Nanobody Design Against a Pedobacter Response Regulatory Domain

The target is a response regulatory domain-containing protein from Pedobacter: MKTKILIVDDDEMTLLIHREVLKGSEFSFGAKYFNAAKPALKFIEKNLSYELSFLILLDLEMPGMDGWQLLDHLQISPYKNNIYVVLVTASENEEDKKRAAEYEEVHGFITKPFVIDHFKMLKGIKKVIDSF

The starting nanobody, numbered sequentially along its chain: QVQLQESGGGLVQAGDSLRLSCAASGRTSSIDSMGWFRQAPGKEREFVAASSTGTFYADSVKGRFTISRNNAKNTVYLQMNSLKPEDTAVYYCVAETYGPDPEYGARANEAYWGQGTQVTVSS

Structure prediction before any mutation:
Amino acid sequence: MKTKILIVDDDEMTLLIHREVLKGSEFSFGAKYFNAAKPALKFIEKNLSYELSFLILLDLEMPGMDGWQLLDHLQISPYKNNIYVVLVTASENEEDKKRAAEYEEVHGFITKPFVIDHFKMLKGIKKVIDSF
Amino acid sequence: QVQLQESGGGLVQAGDSLRLSCAASGRTSSIDSMGWFRQAPGKEREFVAASSTGTFYADSVKGRFTISRNNAKNTVYLQMNSLKPEDTAVYYCVAETYGPDPEYGARANEAYWGQGTQVTVSS
Repeated sequence: MKTKILIVDDDEMTLLIHREVLKGSEFSFGAKYFNAAKPALKFIEKNLSYELSFLILLDLEMPGMDGWQLLDHLQISPYKNNIYVVLVTASENEEDKKRAAEYEEVHGFITKPFVIDHFKMLKGIKKVIDSF
Repeated sequence: QVQLQESGGGLVQAGDSLRLSCAASGRTSSIDSMGWFRQAPGKEREFVAASSTGTFYADSVKGRFTISRNNAKNTVYLQMNSLKPEDTAVYYCVAETYGPDPEYGARANEAYWGQGTQVTVSS
């Protein structure tokens, strides 16, 4: 299964920091960095197939379409089984963790900062994708 | 555009060493990572090693493979020691740039790939 890495966060500095953490890793090559949820959704919808999986690092708090609204769109997709979301957010509240657990496409929840130690989680998800 | 040319593949026996090379040409000043992926028959292309500000290795090759880079020549090398039959694959060089993606108003790591070089390790 091919994997496409997307990073979605409205804060440009956060995108640069995430990119610097990912740079040179197996998760960086061909990755796309979106500063808004709508362009990311359009890209995903245009490129859905049985042969492509998405691994999405998604912030919850964004202006316009937020991360929850993006998850809702992805949840109803006929290709939802090819979508793997890791939430990467400043939110520390347990209500967000509980809500996130109700989304089948959510495979992880990371409280910022995103660091190299989180690669174990990303590698685990990639292993599941590759088993199909 | 960036063009990549691999060399150094071949047929060897288990326990042998090989050194792969990959030279980049074209718009090389924008390259900030170079590395190697491999694809065995019937499998997906998988990460092997990369060099950026540091070095990264797949768990299956740590301690056996060493990546190095000559930035003045825009060339990356993969020294492969203690080769195993499981290392048999086509090895692809990759180079990465970072910049605007005009299609979606996003930014992207753009990955450029070589044609691949065959490494075959017999038992």

All structures and binding effects here are computed estimates, which only experiments could confirm.

1. Is G54->R, in the binder's CDR2, a predicted improvement or a regression over the starting design? Result: An improvement. Glycine makes no lasting contact, whereas arginine rests against target I116, so the gain plausibly comes from a long side chain reaching unused surface. This design becomes the baseline.

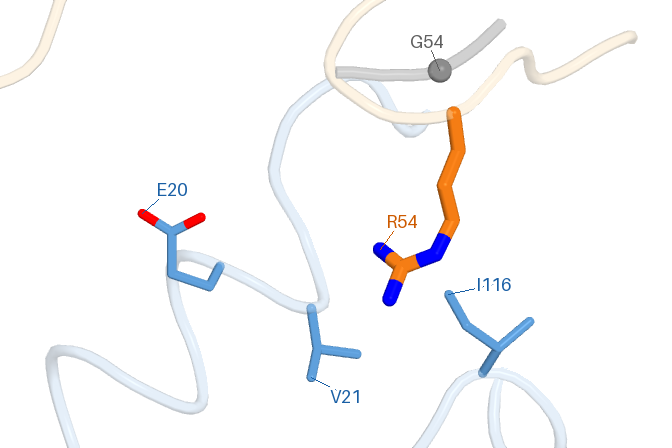
G54->R near target E20, V21 and I116, with the old side chain gray, the new one orange and target residues blue. Dashes in these pictures mark polar contacts in a single prediction; the text counts only contacts that most of the models share.

2. What's the predicted binding verdict on R54->L in CDR2 with N109->R in CDR3? Result: Unfavorable, with much weaker binding. Leucine still touches target I116. Arginine 109 loses asparagine's hydrogen bonds to target Y33 and the S28 backbone, and brings a positive charge near target R19. Crowding and repulsion there are plausible causes, though neither mutation is isolated. The baseline stays.

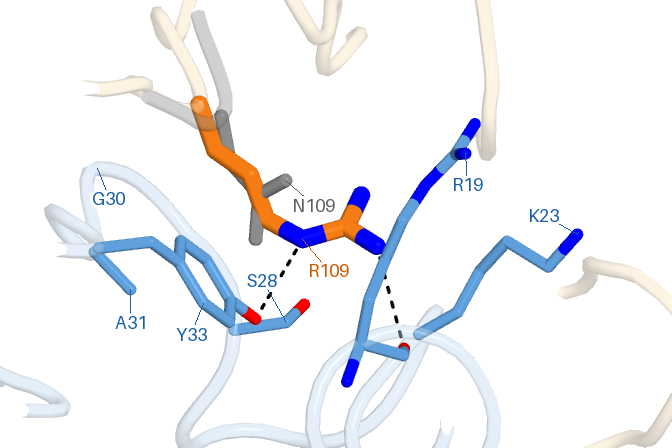
N109->R among target R19, K23, S28, A31 and Y33.

3. What should S51->T in CDR2 with E96->D in CDR3 do to target engagement? Result: Predicted engagement is stronger. T51 only grazes target G24. The shorter D96 gives up the salt bridge to target R19 but still hydrogen-bonds to S28 and touches F29. Binder N109 gains a backbone hydrogen bond with target G30, so the loop may sit better. Both mutations enter the baseline.

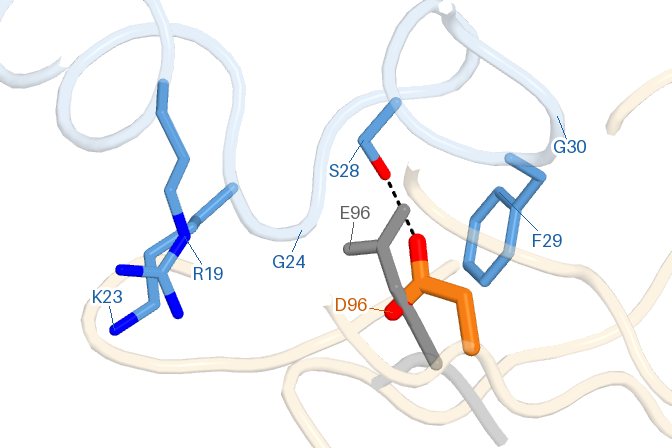
E96->D near target R19, S28, F29 and G30.

4. Suppose we introduce S33->I in CDR1 and D101->P in CDR3. Is binding predicted to drop? Result: Yes, sharply. Isoleucine touches target K23 and F29 but lacks serine's hydroxyl and loses the hydrogen bond to the G24 backbone. Proline trades a salt bridge with target K32 for contact with E12. Either polar loss could matter, and neither mutation is kept.

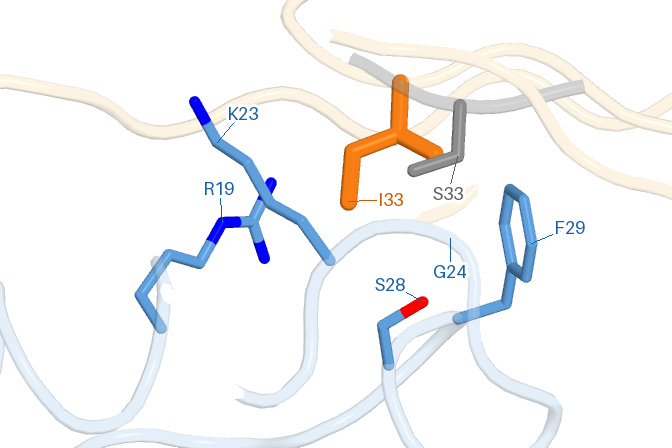
S33->I near target K23, G24 and F29.

5. Is V94->F, at the base of CDR3, predicted to be neutral for binding? Result: No, it is strongly detrimental. Valine nestles against target F29, which the larger phenylalanine merely brushes. Binder S33 and A50 also lose F29, although W113 picks it up. The extra bulk seems to disturb the fit around that target ring, so valine stays.

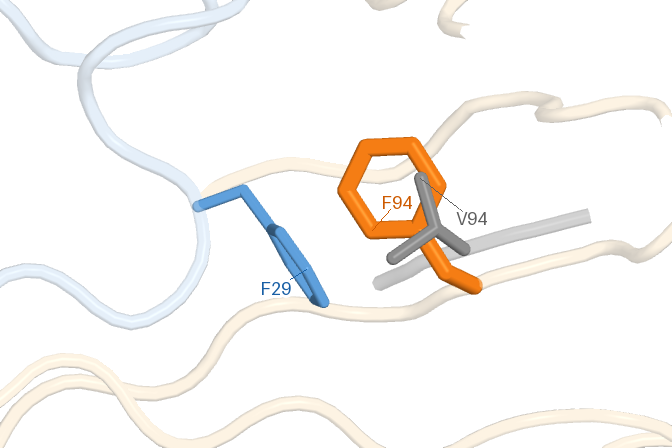
V94->F beside target F29.

6. Would D96->F with A106->I, both in CDR3, leave predicted binding unaffected? Result: No, it would drop steeply. In the baseline, D96 hydrogen-bonds to target S28 and A106 lies against target F34. The variant cannot be placed reliably, so its contacts are unknown. Larger hydrophobic side chains may not fit these sites, and both are discarded.

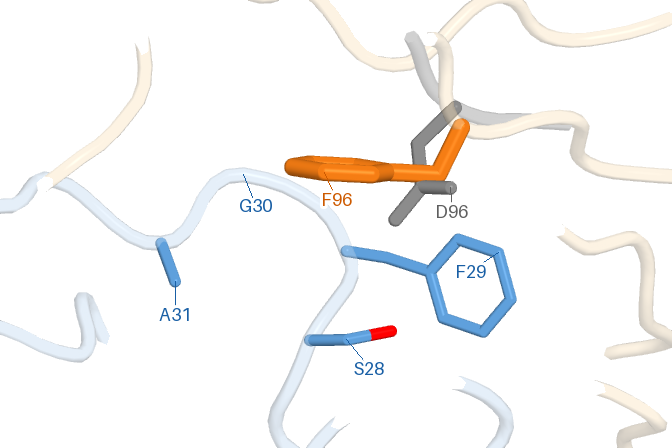
D96->F, laid onto the earlier design's pose, near target S28, F29, G30 and A31.

7. Is M34->Y in CDR1 with Y57->Q in CDR2 a predicted improvement or a regression? Result: A regression. Methionine and tyrosine alike only skim target F29, and position 57 has no stable contact either way. Binder N109 loses its hydrogen bond to target Y33, but the mutated residues' own contacts don't explain the decline. The baseline stands.

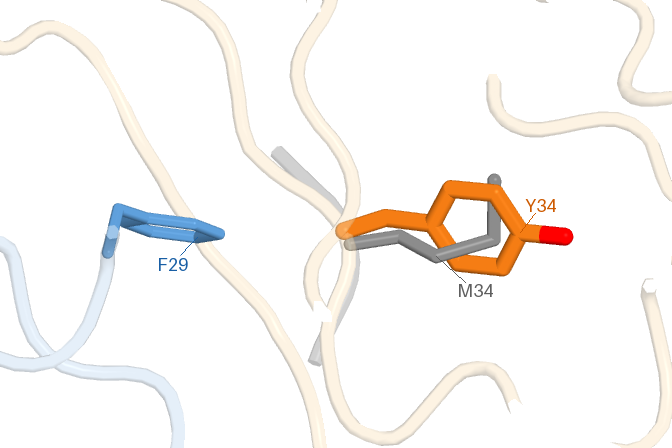
M34->Y near target F29.

8. What's the predicted verdict on S33->T alone, in CDR1? Result: Unfavorable, with weaker binding. Threonine touches target G24 and F29 without serine's hydrogen bond to the G24 backbone. Binder D96 also loses its hydrogen bond to target S28, and N109 those to G30 and Y33. Even an added methyl group appears to unsettle this area, so serine stays.

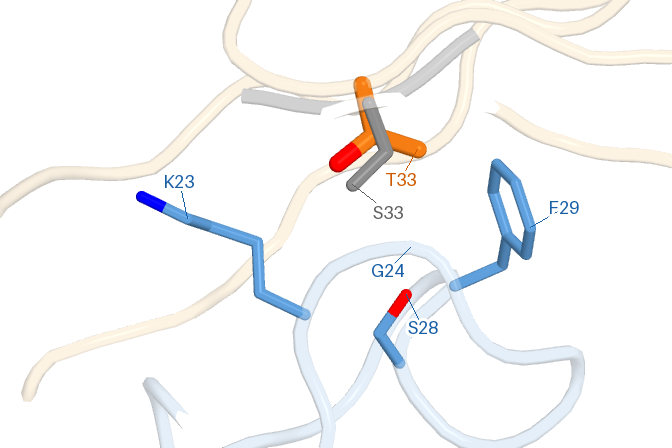
S33->T near target K23, G24, S28 and F29.

9. What should S33->T do to engagement when joined by A108->S in CDR3? Result: Predicted engagement is weaker than the baseline's. S108 touches target K32 as alanine does. This time T33 keeps the bond to target G24, yet binder N109 again loses its hydrogen bonds to target G30 and Y33. That points to threonine's shape more than the G24 bond. Neither mutation is kept.

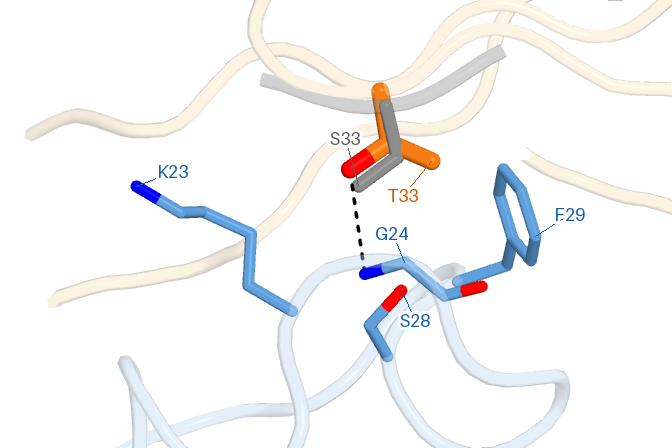
S33->T, from the paired design, beside target G24 and F29.

10. Suppose we introduce R107->W and A108->V in CDR3. Is binding predicted to drop? Result: No, it is predicted to rise. Position 107 keeps its backbone hydrogen bond with target Y33, and 108 still leans on target K32. No new contact explains the gain. Valine may suit a strand-like backbone, or shedding a positive charge may help beside this lysine-rich surface. The pair joins the baseline.

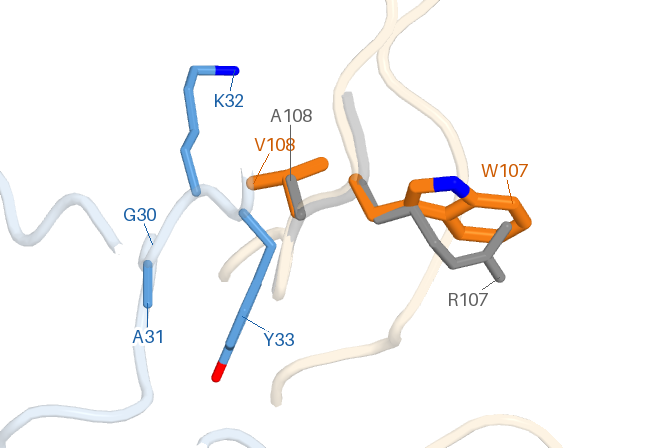
R107->W and A108->V along target G30, A31, K32 and Y33.

11. Is Y57->F, in CDR2, predicted to be neutral for binding? Result: Yes, essentially neutral. Tyrosine has no lasting target contact, and phenylalanine makes only a glancing one with target K123. The hydroxyl appears to contribute little, and the baseline keeps tyrosine.

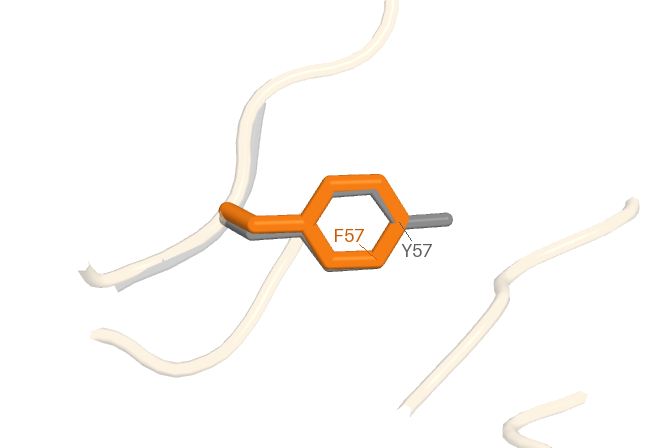
Y57->F, with no target residue close enough to be drawn.

12. Would F56->Y in CDR2 with Y98->Q in CDR3 leave predicted binding unaffected? Result: No, it would drop. Y56 retains target G24, S25 and F119 but loses I116. The Y98 ring lies against target R19 and Y33, whereas glutamine hardly reaches R19 and K23. Binder D32 also loses its salt bridge to R19. Poorer cover around that arginine is one possible cause, and the pair is set aside.

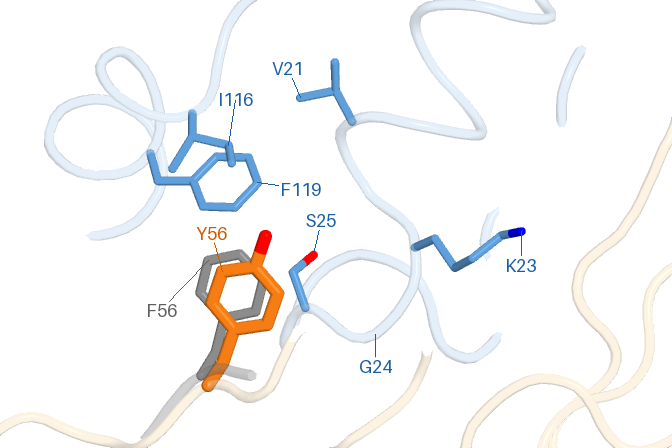
F56->Y near target G24, S25, I116 and F119.

13. Is N109->Y, in CDR3, a predicted improvement or a regression? Result: A large regression. Asparagine pairs its backbone with target G30 and A31 and hydrogen-bonds to Y33. Tyrosine touches more residues and bonds to target R19, but the G30 and Y33 bonds go, as does binder D32's salt bridge to R19. Together with design 2, this suggests a site too tight for large side chains. Asparagine stays.

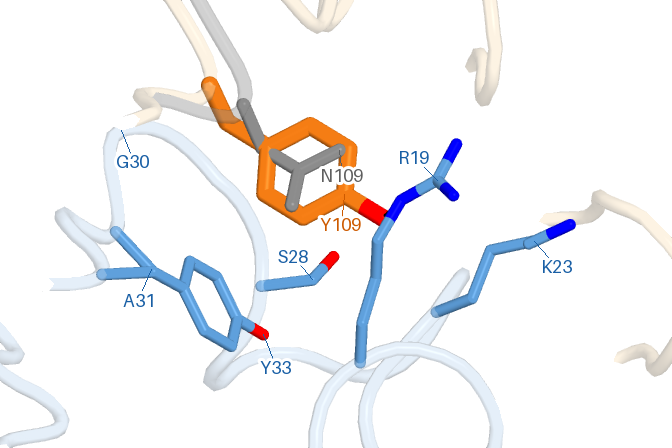
N109->Y among target R19, S28, G30, A31 and Y33.

14. What's the predicted verdict on S33->I in CDR1 with Y104->D in CDR3? Result: Unfavorable, with far weaker binding. The modelled complex is too uncertain to show new contacts. Aspartate removes the ring that rests on target K42 and F43, while isoleucine removes the hydroxyl near target G24. Either could be responsible, and the baseline is unchanged.

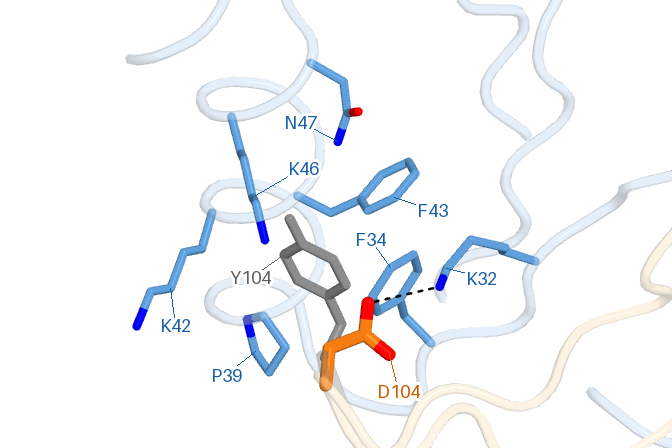
Y104->D near target F34, K42, F43 and K46.

15. What should D32->E in CDR1 with Y57->Q in CDR2 do to engagement? Result: Probably no change. Glutamate loses contact with target K23 but preserves the salt bridge to R19, so either acid seems to serve. Q57 again stays clear of the target, which hints that M34->Y is the costly mutation in design 7. The baseline stays.

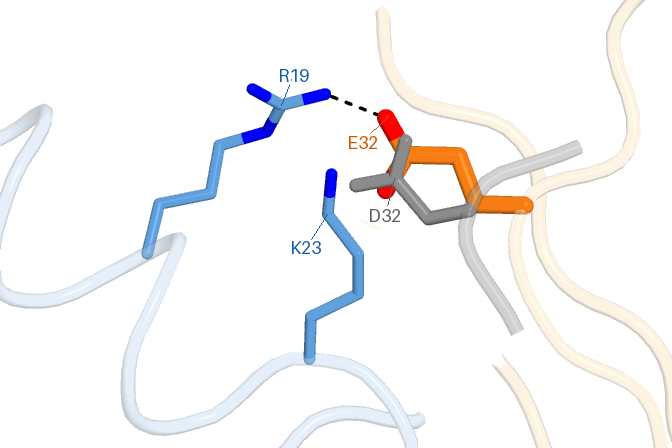
D32->E near target R19 and K23.

16. Suppose we introduce F56->T in CDR2. Is binding predicted to drop? Result: No, it is predicted to stay level. Threonine gives up the ring's contacts with target I116 and F119, keeps S25 and hydrogen-bonds to the G24 backbone. Binder R54 gains hydrogen bonds to the backbone of target V21 and K23. These polar gains may offset the lost packing, and the baseline keeps phenylalanine.

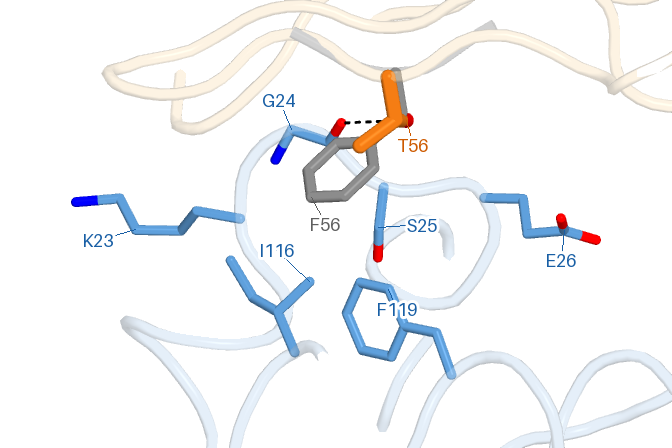
F56->T near target G24, S25, I116 and F119.

Design 10 is the best overall, carrying S51->T, G54->R, E96->D, R107->W and A108->V. It is predicted to bind far better than the start, through a confidently modelled interface.

Its sequence: QVQLQESGGGLVQAGDSLRLSCAASGRTSSIDSMGWFRQAPGKEREFVAATSTRTFYADSVKGRFTISRNNAKNTVYLQMNSLKPEDTAVYYCVADTYGPDPEYGAWVNEAYWGQGTQVTVSS

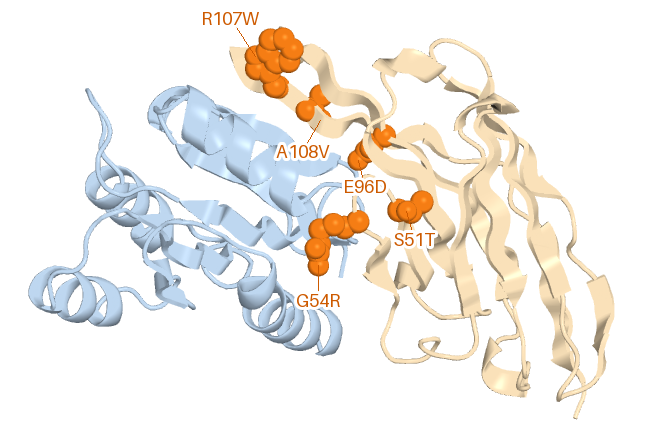
The final complex, with the target pale blue, the binder pale orange and side chains that differ from the start as orange spheres.

What does this target want from a binder? The predictions favor a close fit around target F29, supplied by compact side chains at binder S33, A50, V94 and D96, with F37 alongside. They also favor CDR3 backbone pairing with the target's G30 to Y33 strand, using a small polar N109 and, as a pair, W107 and V108.

Around this core, the best model places acids at binder 32, 101 and 103 against target R19, K32 and K46. Aromatic rings at binder 98 and 104 cover target R19 and Y33, and K42 and F43, respectively. The long R54 side chain reaches target I116. Binder 56 accepts phenylalanine or threonine, and 57 appears tolerant.

The predictions argue most clearly against added bulk at binder 33, 94 and 109. Paired mutations also caution against enlarging 34, 96 or 106, removing the rings at 98 and 104, or losing the acid at 101.